# Fitting a minibinder to the aromatic and polar surface of RlpA

The site posed a mixed chemical problem. Aromatic rings that favor burial lay among charged side chains and exposed backbone groups, which need new hydrogen-bond partners when a binder displaces their water. The target was a septal ring lytic transglycosylase RlpA family protein from Nibrella, possibly just one domain of it.

Target sequence: MIFHNRLGKQSGTLSGRNLILGLCCMVYLAACNATTSSDTQKVLETQNGMATYYSKWFQGKETANGENFDNRDPTAAHRTYPLGTVVRVTNLEEGGKSVVVRINDRGPYGENWEEGTIIDLSQAAAKQLGMMKDGQVDVKVEVLTWGDNQRVDEPK

The 64-residue starting binder: MKVEDLTEDELWELFNEKPEEFAKLVKESGKSLEEMVSILKEKGLYKRKPSQVDDFLKEELGEK

Folding the sequences together gives this model.
């Protein structure tokens, strides 16, 4: 019967894909097989809130750590984390998409902060989270490495 | 066209993706900083990115 032959193939393929996919997720968190992921997977702090992303207006403007903002870089603004802090941001509205970014700027400020927005992402980071259409999504922010508030002192 | 004639979604896309066009539109409107803040709050642009919109308006219309 054509029906059960196709089902069997599909089931076998899905089983293999699911196993590999689960392993990849675990590897990213625990042991990405590669040795590096497990060394950096300790979560030092977790904060839940909302994320938005930068307008292209900010391209080339100086960030709080002295860099020129580039929407293509995996960076973000946070009010209080030390500059240089590396965080993983997970989109809580879309199947666990996540991105790792470095805090190089300050914000968000004002009423947006009071309404729970905790992080502004570069557009590259926001695209990786799948949030460009929504513009603002609930996220989990997990600190992987604390920064040291160093500014870029090079005139480049 | 005028800022008042744009929908929230049009303003959102314009600010995020075509900020130079938006800046030109805002500057040519002849409105004060305070007037433009009021218009953009009414349109809903401030709800998502109030600090970014504030920085933008202060630079394009505002004072030092």
């Amino acid at each position: 019967m054509i029906f059960h032959n196709r089902l069997g193939k599909q089931s076998g393929t899905l089983s293999g894909r699911n196993l590999i996919l689960g392993l990849c997720c675990m590897v990213y968190l625990a042991a990405c097989n590669a040795t590096t992921s497990s060394d950096t997977q300790k979560v030092l702090e977790t904060q839940n809130g909302m994320a938005t992303y930068y307008s292209k207006w900010f391209q080339g403007k100086e960030t709080a750590n002295g860099e020129n903002f580039d929407n293509r870089d995996p960076t973000a603004a946070h009010r209080t984390y030390p500059l240089g802090t590396v965080v993983r941001v997970t989109n809580l509205e879309e199947g666990g998409k996540s991105v790792v970014v470095r805090i190089n700027d300050r914000g968000p400020y004002g009423e947006n902060w009071e309404e729970g927005t905790i992080i502004d992402l570069s557009q590259a980071a926001a695209k990786q989270l799948g949030m460009m259409k929504d513009g603002q999504v609930d996220v989990k922010v997990e600190v992987l490495t604390w920064g040291d508030n160093q500014r870029v002192d090079e005139p480049k | 066209m005028k800022v008042e004639d744009l929908t929230e979604d049009e303003l959102w896309e314009l600010f995020n993706e075509k900020p130079e066009e938006f800046a030109k539109l805002v500057k040519e409107s002849g409105k004060s900083l305070e007037e433009m803040v009021s218009i953009l709050k009414e349109k809903g642009l401030y709800k998502r990115k109030p600090s970014q919109v504030d920085d933008f308006l202060k630079e394009e219309l505002g004072e030092k």

All structures and effects here were computed, and none was confirmed by experiment. Every mutation was in the binder, and each trial was compared with the parent sequence, meaning the best design up to that point.

## Trial 1

The pair p.Asn16His and p.Glu17Gly was predicted to be damaging. Both sat in helix 1. His16 still lay against target Tyr53 and bonded to the backbone of target Lys56, but Gly17 could not replace the glutamate's salt bridge to that lysine. The binder shifted and its Phe15 lost hold of target Ser55, losses that new hydrogen bonds from helix 4 apparently did not repay.

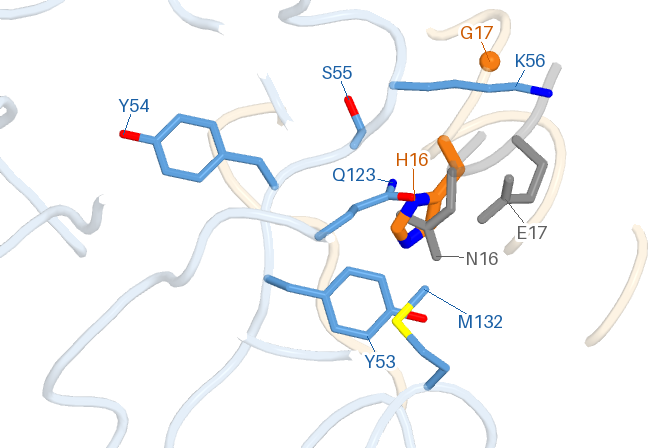
p.Asn16His and p.Glu17Gly near target Tyr53, Ser55 and Lys56, with old side chains gray, new ones orange and target residues blue. The close-ups each come from a single predicted structure, whose polar contacts are dashed; the text follows the consensus of the predictions, so the two can differ.

## Trial 2

Together, p.Phe15Tyr, p.Glu59Lys and p.Glu60Arg were predicted to be severely damaging. No reliable binding arrangement emerged. In the parent sequence, Phe15 had contacted target Ser55, while Glu59 in helix 4 had paired with target Lys61. Two new positive charges near that lysine plausibly caused repulsion.

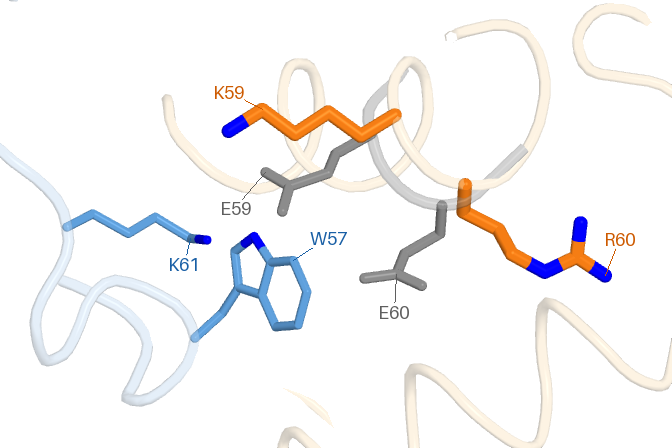
p.Glu59Lys and p.Glu60Arg beside target Trp57 and Lys61, overlaid on the parent's pose.

## Trial 3

For p.Pro19Lys, p.Asp55Phe and p.Glu59Ala, the predicted effect was strongly damaging. The binder's placement became uncertain. Pro19 in helix 2 had rested against target Lys56 and Trp57, so lysine there may have met a like charge. Ala59 could not form the salt bridge to target Lys61, and Phe55 added bulk where aspartate had only grazed target Phe58.

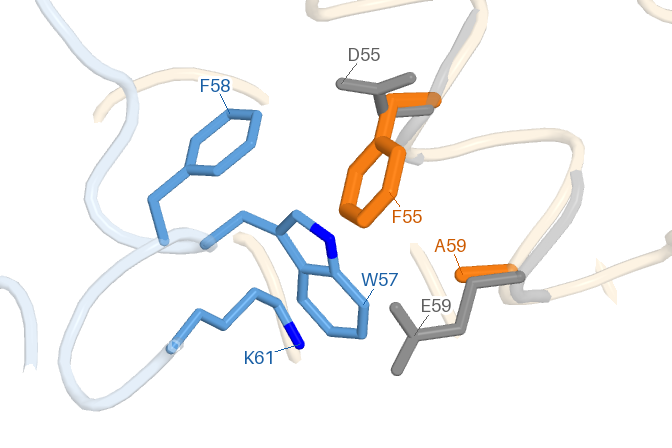
p.Asp55Phe and p.Glu59Ala near target Trp57, Phe58 and Lys61, overlaid on the parent's pose.

## Trial 4

Combining p.Pro50Ala with p.Glu60Ile was predicted to be advantageous. Pro50 had leaned on target Asn112; Ala50 hydrogen-bonded to it through the backbone and nestled against target Gly110 and Glu111. Unlike proline, alanine has a backbone NH to donate. Ile60 laid a hydrophobic side chain on target Trp57, which glutamate had hardly reached, and binder Glu59 gained a hydrogen bond to that tryptophan. Either mutation could have driven the gain, and both entered the parent sequence.

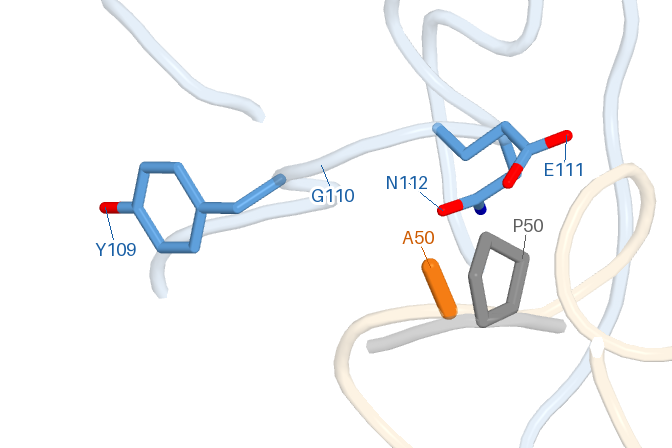
p.Pro50Ala beside target Gly110, Glu111 and Asn112.

## Trial 5

The set p.Arg48Leu, p.Ala50Arg and p.Phe56Tyr was predicted to be highly damaging. Leu48 largely withdrew from target Gln136. Arg50 touched target Glu111 without forming a salt bridge and lost alanine's bond to target Asn112, suggesting a poor fit for a long side chain. Tyr56 stayed on target Trp57, but binder Glu59 lost its hydrogen bond there.

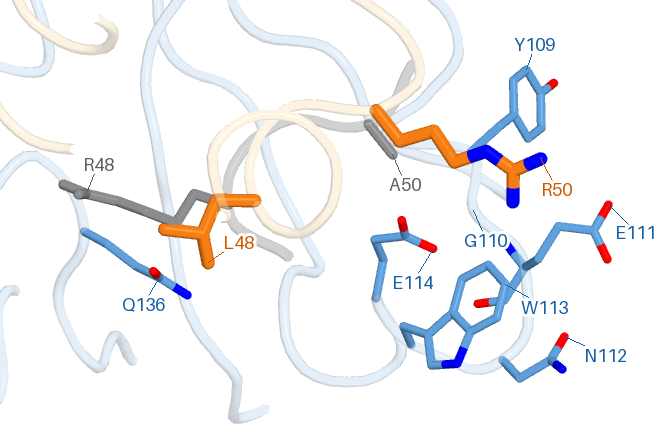
p.Ala50Arg and p.Arg48Leu with target Glu111, Asn112 and Gln136.

## Trial 6

Introducing p.Glu17Tyr, p.Lys49Glu and p.Ile60Tyr was predicted to be severely damaging. The complex could not be modelled with confidence. Glu17 had engaged target Lys56 and Gln123, and Lys49 had bonded to the backbone of target Tyr53. Tyrosine lacks the charge for a salt bridge and glutamate cannot donate lysine's hydrogen bond, so both helices probably lost anchors. Tyr60 also enlarged a side chain touching target Trp57.

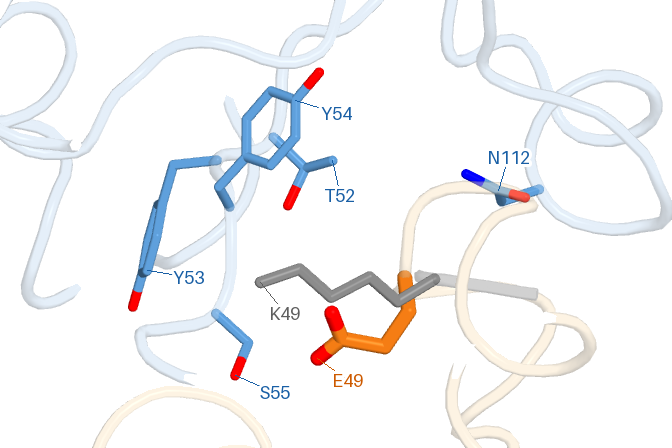
p.Lys49Glu near target Thr52 and Tyr53, overlaid on the parent's pose.

## Trial 7

With p.Trp12Ala, p.Lys47Arg and p.Phe56Tyr, the prediction was strongly damaging. No dependable pose was found. Trp12 had covered target Tyr53 and Gly135, Lys47 had lain along target Glu111 and Glu115, and Phe56 had met target Trp57. Alanine removed considerable surface, but the two conservative mutations could not be cleared of blame.

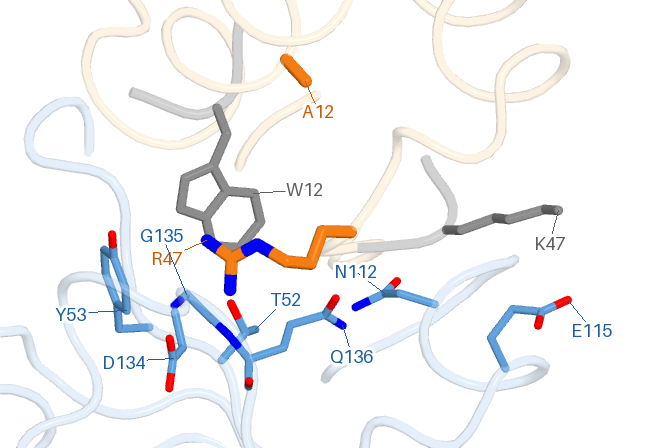
p.Lys47Arg and p.Trp12Ala near target Tyr53, Glu115 and Gly135, overlaid on the parent's pose.

## Trial 8

Pairing p.Arg48His with p.Glu59Leu was predicted to be very damaging. His48 preserved the contact with target Gln136. Leu59 still touched target Trp57 but gave up the hydrogen bond to it and the salt bridge to target Lys61, which seemed the likelier cause. A new salt bridge from binder Lys41 to target Glu111 did not rescue the design.

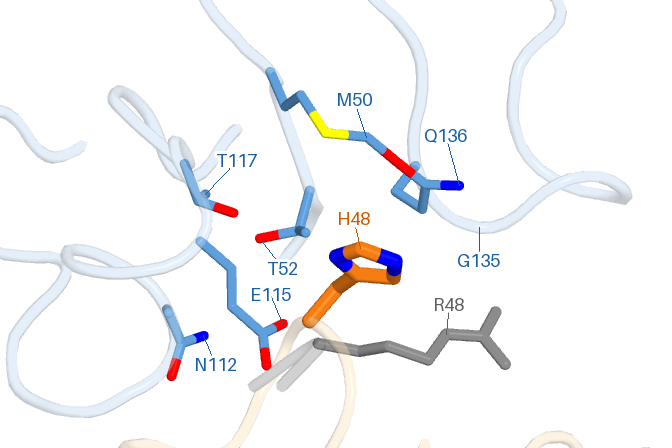
p.Arg48His near target Thr52 and Gln136.

## Trial 9

The mutations p.Trp12Tyr and p.Pro19Ile were predicted to be heavily damaging. Tyr12 bonded to the backbone of target Gly135 but left target Tyr53. Ile19 kept proline's contact with target Trp57 while losing target Lys56, and binder Glu59 no longer hydrogen-bonded to the tryptophan. Proline's compact, rigid ring may have helped seat the binder here.

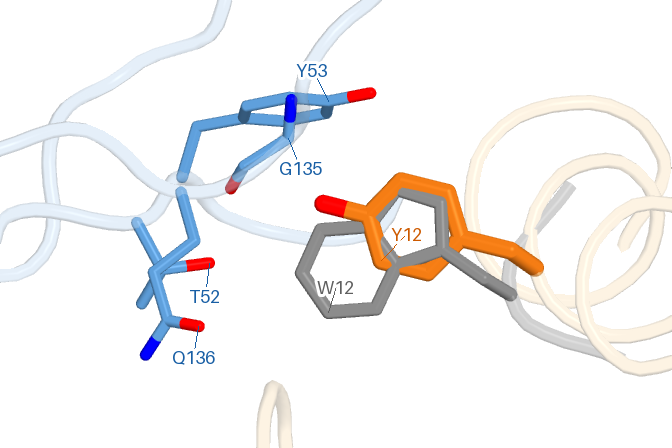
p.Trp12Tyr beside target Tyr53 and Gly135.

## Trial 10

A variant carrying p.Lys49Trp and p.Ile60Arg was predicted to be severely damaging. Trp49 only brushed target Asn112, abandoning lysine's contact with target Thr52 and its bond to the backbone of target Tyr53. The large ring apparently found nothing to bury itself against. Arg60 remained on target Trp57, although binder Glu59 again lost its hydrogen bond.

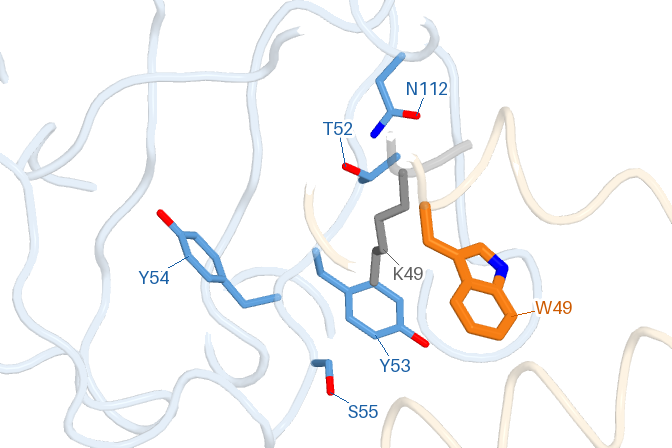
p.Lys49Trp near target Thr52, Tyr53 and Asn112.

## Trial 11

Taken together, p.Pro19Asp, p.Asp55Lys and p.Phe56Leu were predicted to be strongly damaging. The binder had no well-defined position. All three original residues had touched the target's aromatic patch, Pro19 and Phe56 at Trp57 and Asp55 at Phe58. A charge at 19 and a smaller side chain at 56 may have covered that patch poorly.

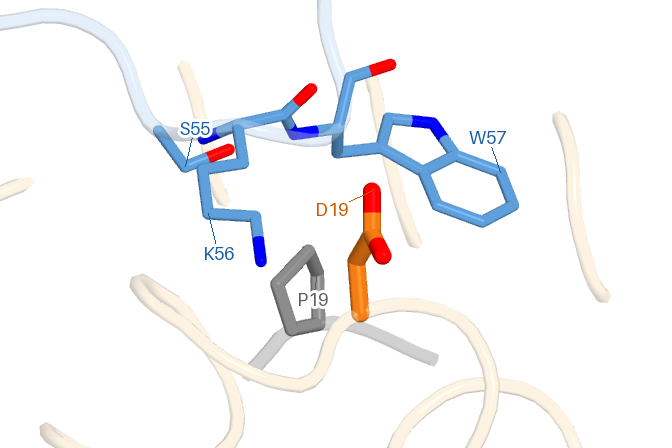
p.Pro19Asp beside target Ser55, Lys56 and Trp57.

## Trial 12

The combination of p.Tyr46Phe and p.Lys49Glu was predicted to be damaging. Phe46 lost the backbone hydrogen bond that tyrosine had made with target Asn112, presumably through a small displacement, since the deleted hydroxyl was not part of that bond. Glu49 lost the bond to target Tyr53, consistent with a backbone carbonyl there needing a donor.

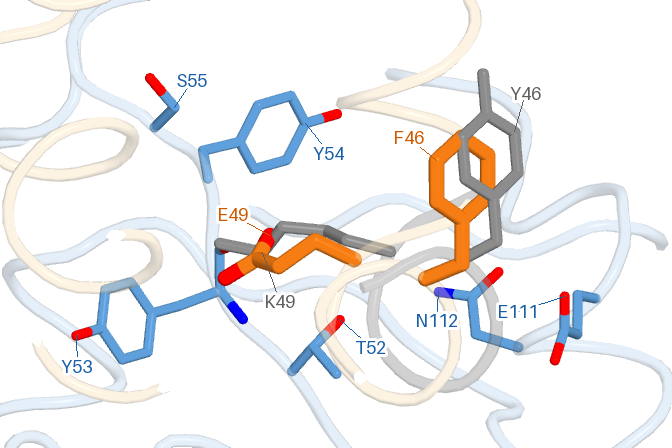
p.Lys49Glu and p.Tyr46Phe near target Tyr53, Glu111 and Asn112.

## Trial 13

The set p.Trp12Arg, p.Arg48Ile and p.Ser51Asp was predicted to be advantageous. Ser51 had simply touched target Tyr109. Asp51 also reached target Pro108 and hydrogen-bonded to target Asn112 and the Tyr109 backbone, which perhaps outweighed the like charge of nearby target Asp120. Ile48 maintained contact with target Gln136.

Arg12 surrendered tryptophan's grip on target Tyr53 and only skimmed target Lys133 to Gly135, while binder Asn16 gained a hydrogen bond to that tyrosine. Tryptophan was thus dispensable in this setting. Asp51 offered the clearest explanation, although it was not tested alone, and all three mutations joined the parent sequence.

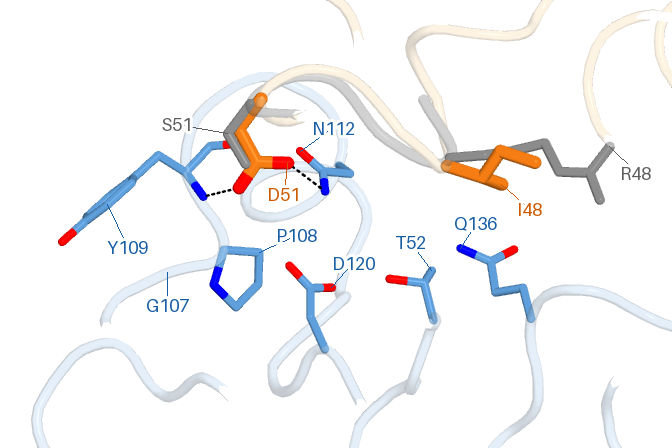
p.Ser51Asp and p.Arg48Ile with target Pro108, Tyr109, Asn112, Asp120 and Gln136.

## Trial 14

Jointly, p.Glu8Leu, p.Met36Ile and p.Asp54Glu were predicted to be tolerated, with essentially no change. These positions, in helices 1, 3 and 4, made no persistent target contact before or after. Binder Tyr46 and Lys47 picked up contacts with target Asn112 and Glu111, respectively, without evident benefit, and the mutations were not carried forward.

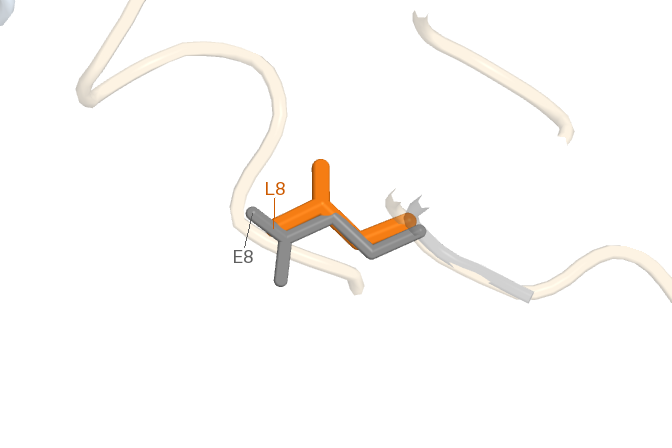
p.Glu8Leu, with no target residue close enough to draw.

## Trial 15

For p.Pro19Leu with p.Asp51Asn, the predicted outcome was severely damaging. No trustworthy complex resulted. Leucine replaced the proline against target Lys56 and Trp57. Asparagine removed the charge near target Asp120, but also swapped an accepting oxygen for a donor group, possibly upsetting the bonds to target Tyr109 and Asn112. Either change might have been responsible.

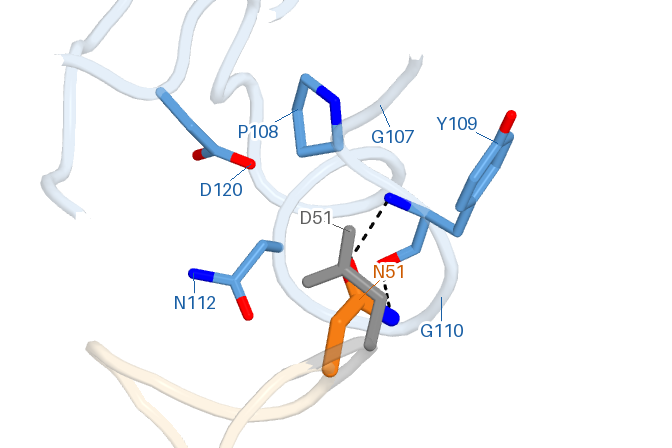
p.Asp51Asn near target Tyr109, Asn112 and Asp120, overlaid on the parent's pose.

## Trial 16

Adding p.Ser38Glu and p.Lys49Tyr was predicted to be damaging. Position 38 in helix 3 had no lasting target contact with either side chain, which pointed toward position 49. Like tryptophan and glutamate before it, Tyr49 failed to reproduce lysine's bond to the backbone of target Tyr53. Binder Glu17 also lost its hydrogen bond to target Gln123.

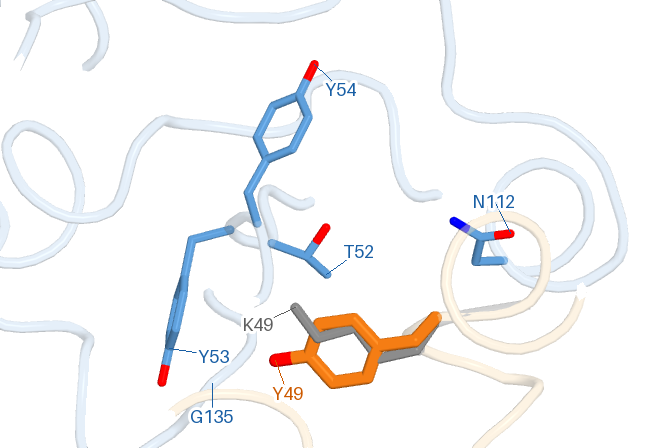
p.Lys49Tyr near target Tyr53, Asn112 and Gly135.

## Trial 17

The mutations p.Phe15Tyr, p.Gln52Arg and p.Phe56Leu were predicted to be strongly damaging. The binding geometry was left unresolved. Gln52 had bonded to the backbone of target Tyr53 and Ser55 while lying against target Phe58. Its amide can both donate and accept hydrogen bonds, whereas the longer arginine side chain only donates. The phenylalanines on target Ser55 and Trp57 changed too, so the cause remained uncertain.

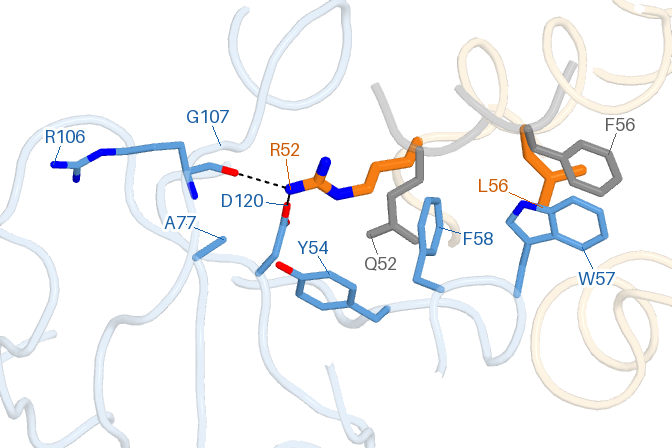
p.Gln52Arg and p.Phe56Leu near target Tyr54, Trp57 and Phe58, overlaid on the parent's pose.

## What the predictions favored for this target

The best design came from trial 13 and carried p.Trp12Arg, p.Arg48Ile, p.Pro50Ala, p.Ser51Asp and p.Glu60Ile. It was predicted to be far better than the starting binder, with a confidently modelled interface.

Final sequence: MKVEDLTEDELRELFNEKPEEFAKLVKESGKSLEEMVSILKEKGLYKIKADQVDDFLKEILGEK

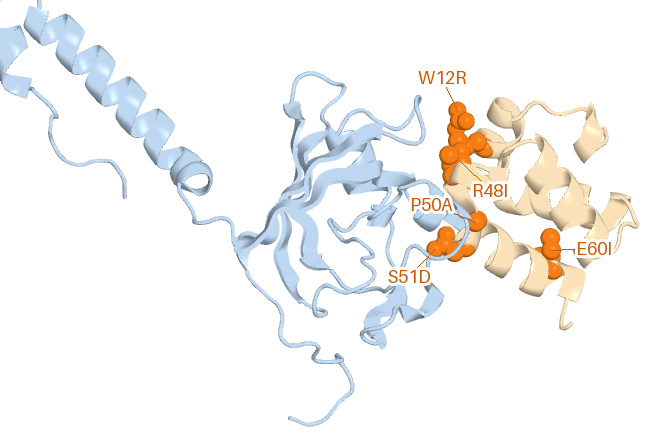
The final complex, with the target pale blue, the binder pale orange and side chains differing from the start as orange spheres.

Because mutations always came in groups, preferences at single positions remained inferences. Around target Trp57, the predictions favored nonpolar cover from binder Pro19, Phe56 and Ile60, flanked by acidic Glu17 and Glu59 to meet target Lys56 and Lys61.

Along target Tyr53 to Lys56, they favored backbone hydrogen bonding, supplied by the side chains of binder Lys49 and Gln52 and the main chain of Phe15 and Asn16. At target Pro108 to Asn112, they favored a small residue at binder position 50 and a short hydrogen-bond acceptor, aspartate, at 51. Position 12 did not need to be aromatic, and position 48 accommodated isoleucine.

The changes to avoid were those that recurred in variants predicted to be damaging: replacing binder Pro19 or Phe56, removing the negative charge at 17 or 59, adding a hydroxyl to Phe15, and exchanging Lys49 for an acidic or aromatic side chain.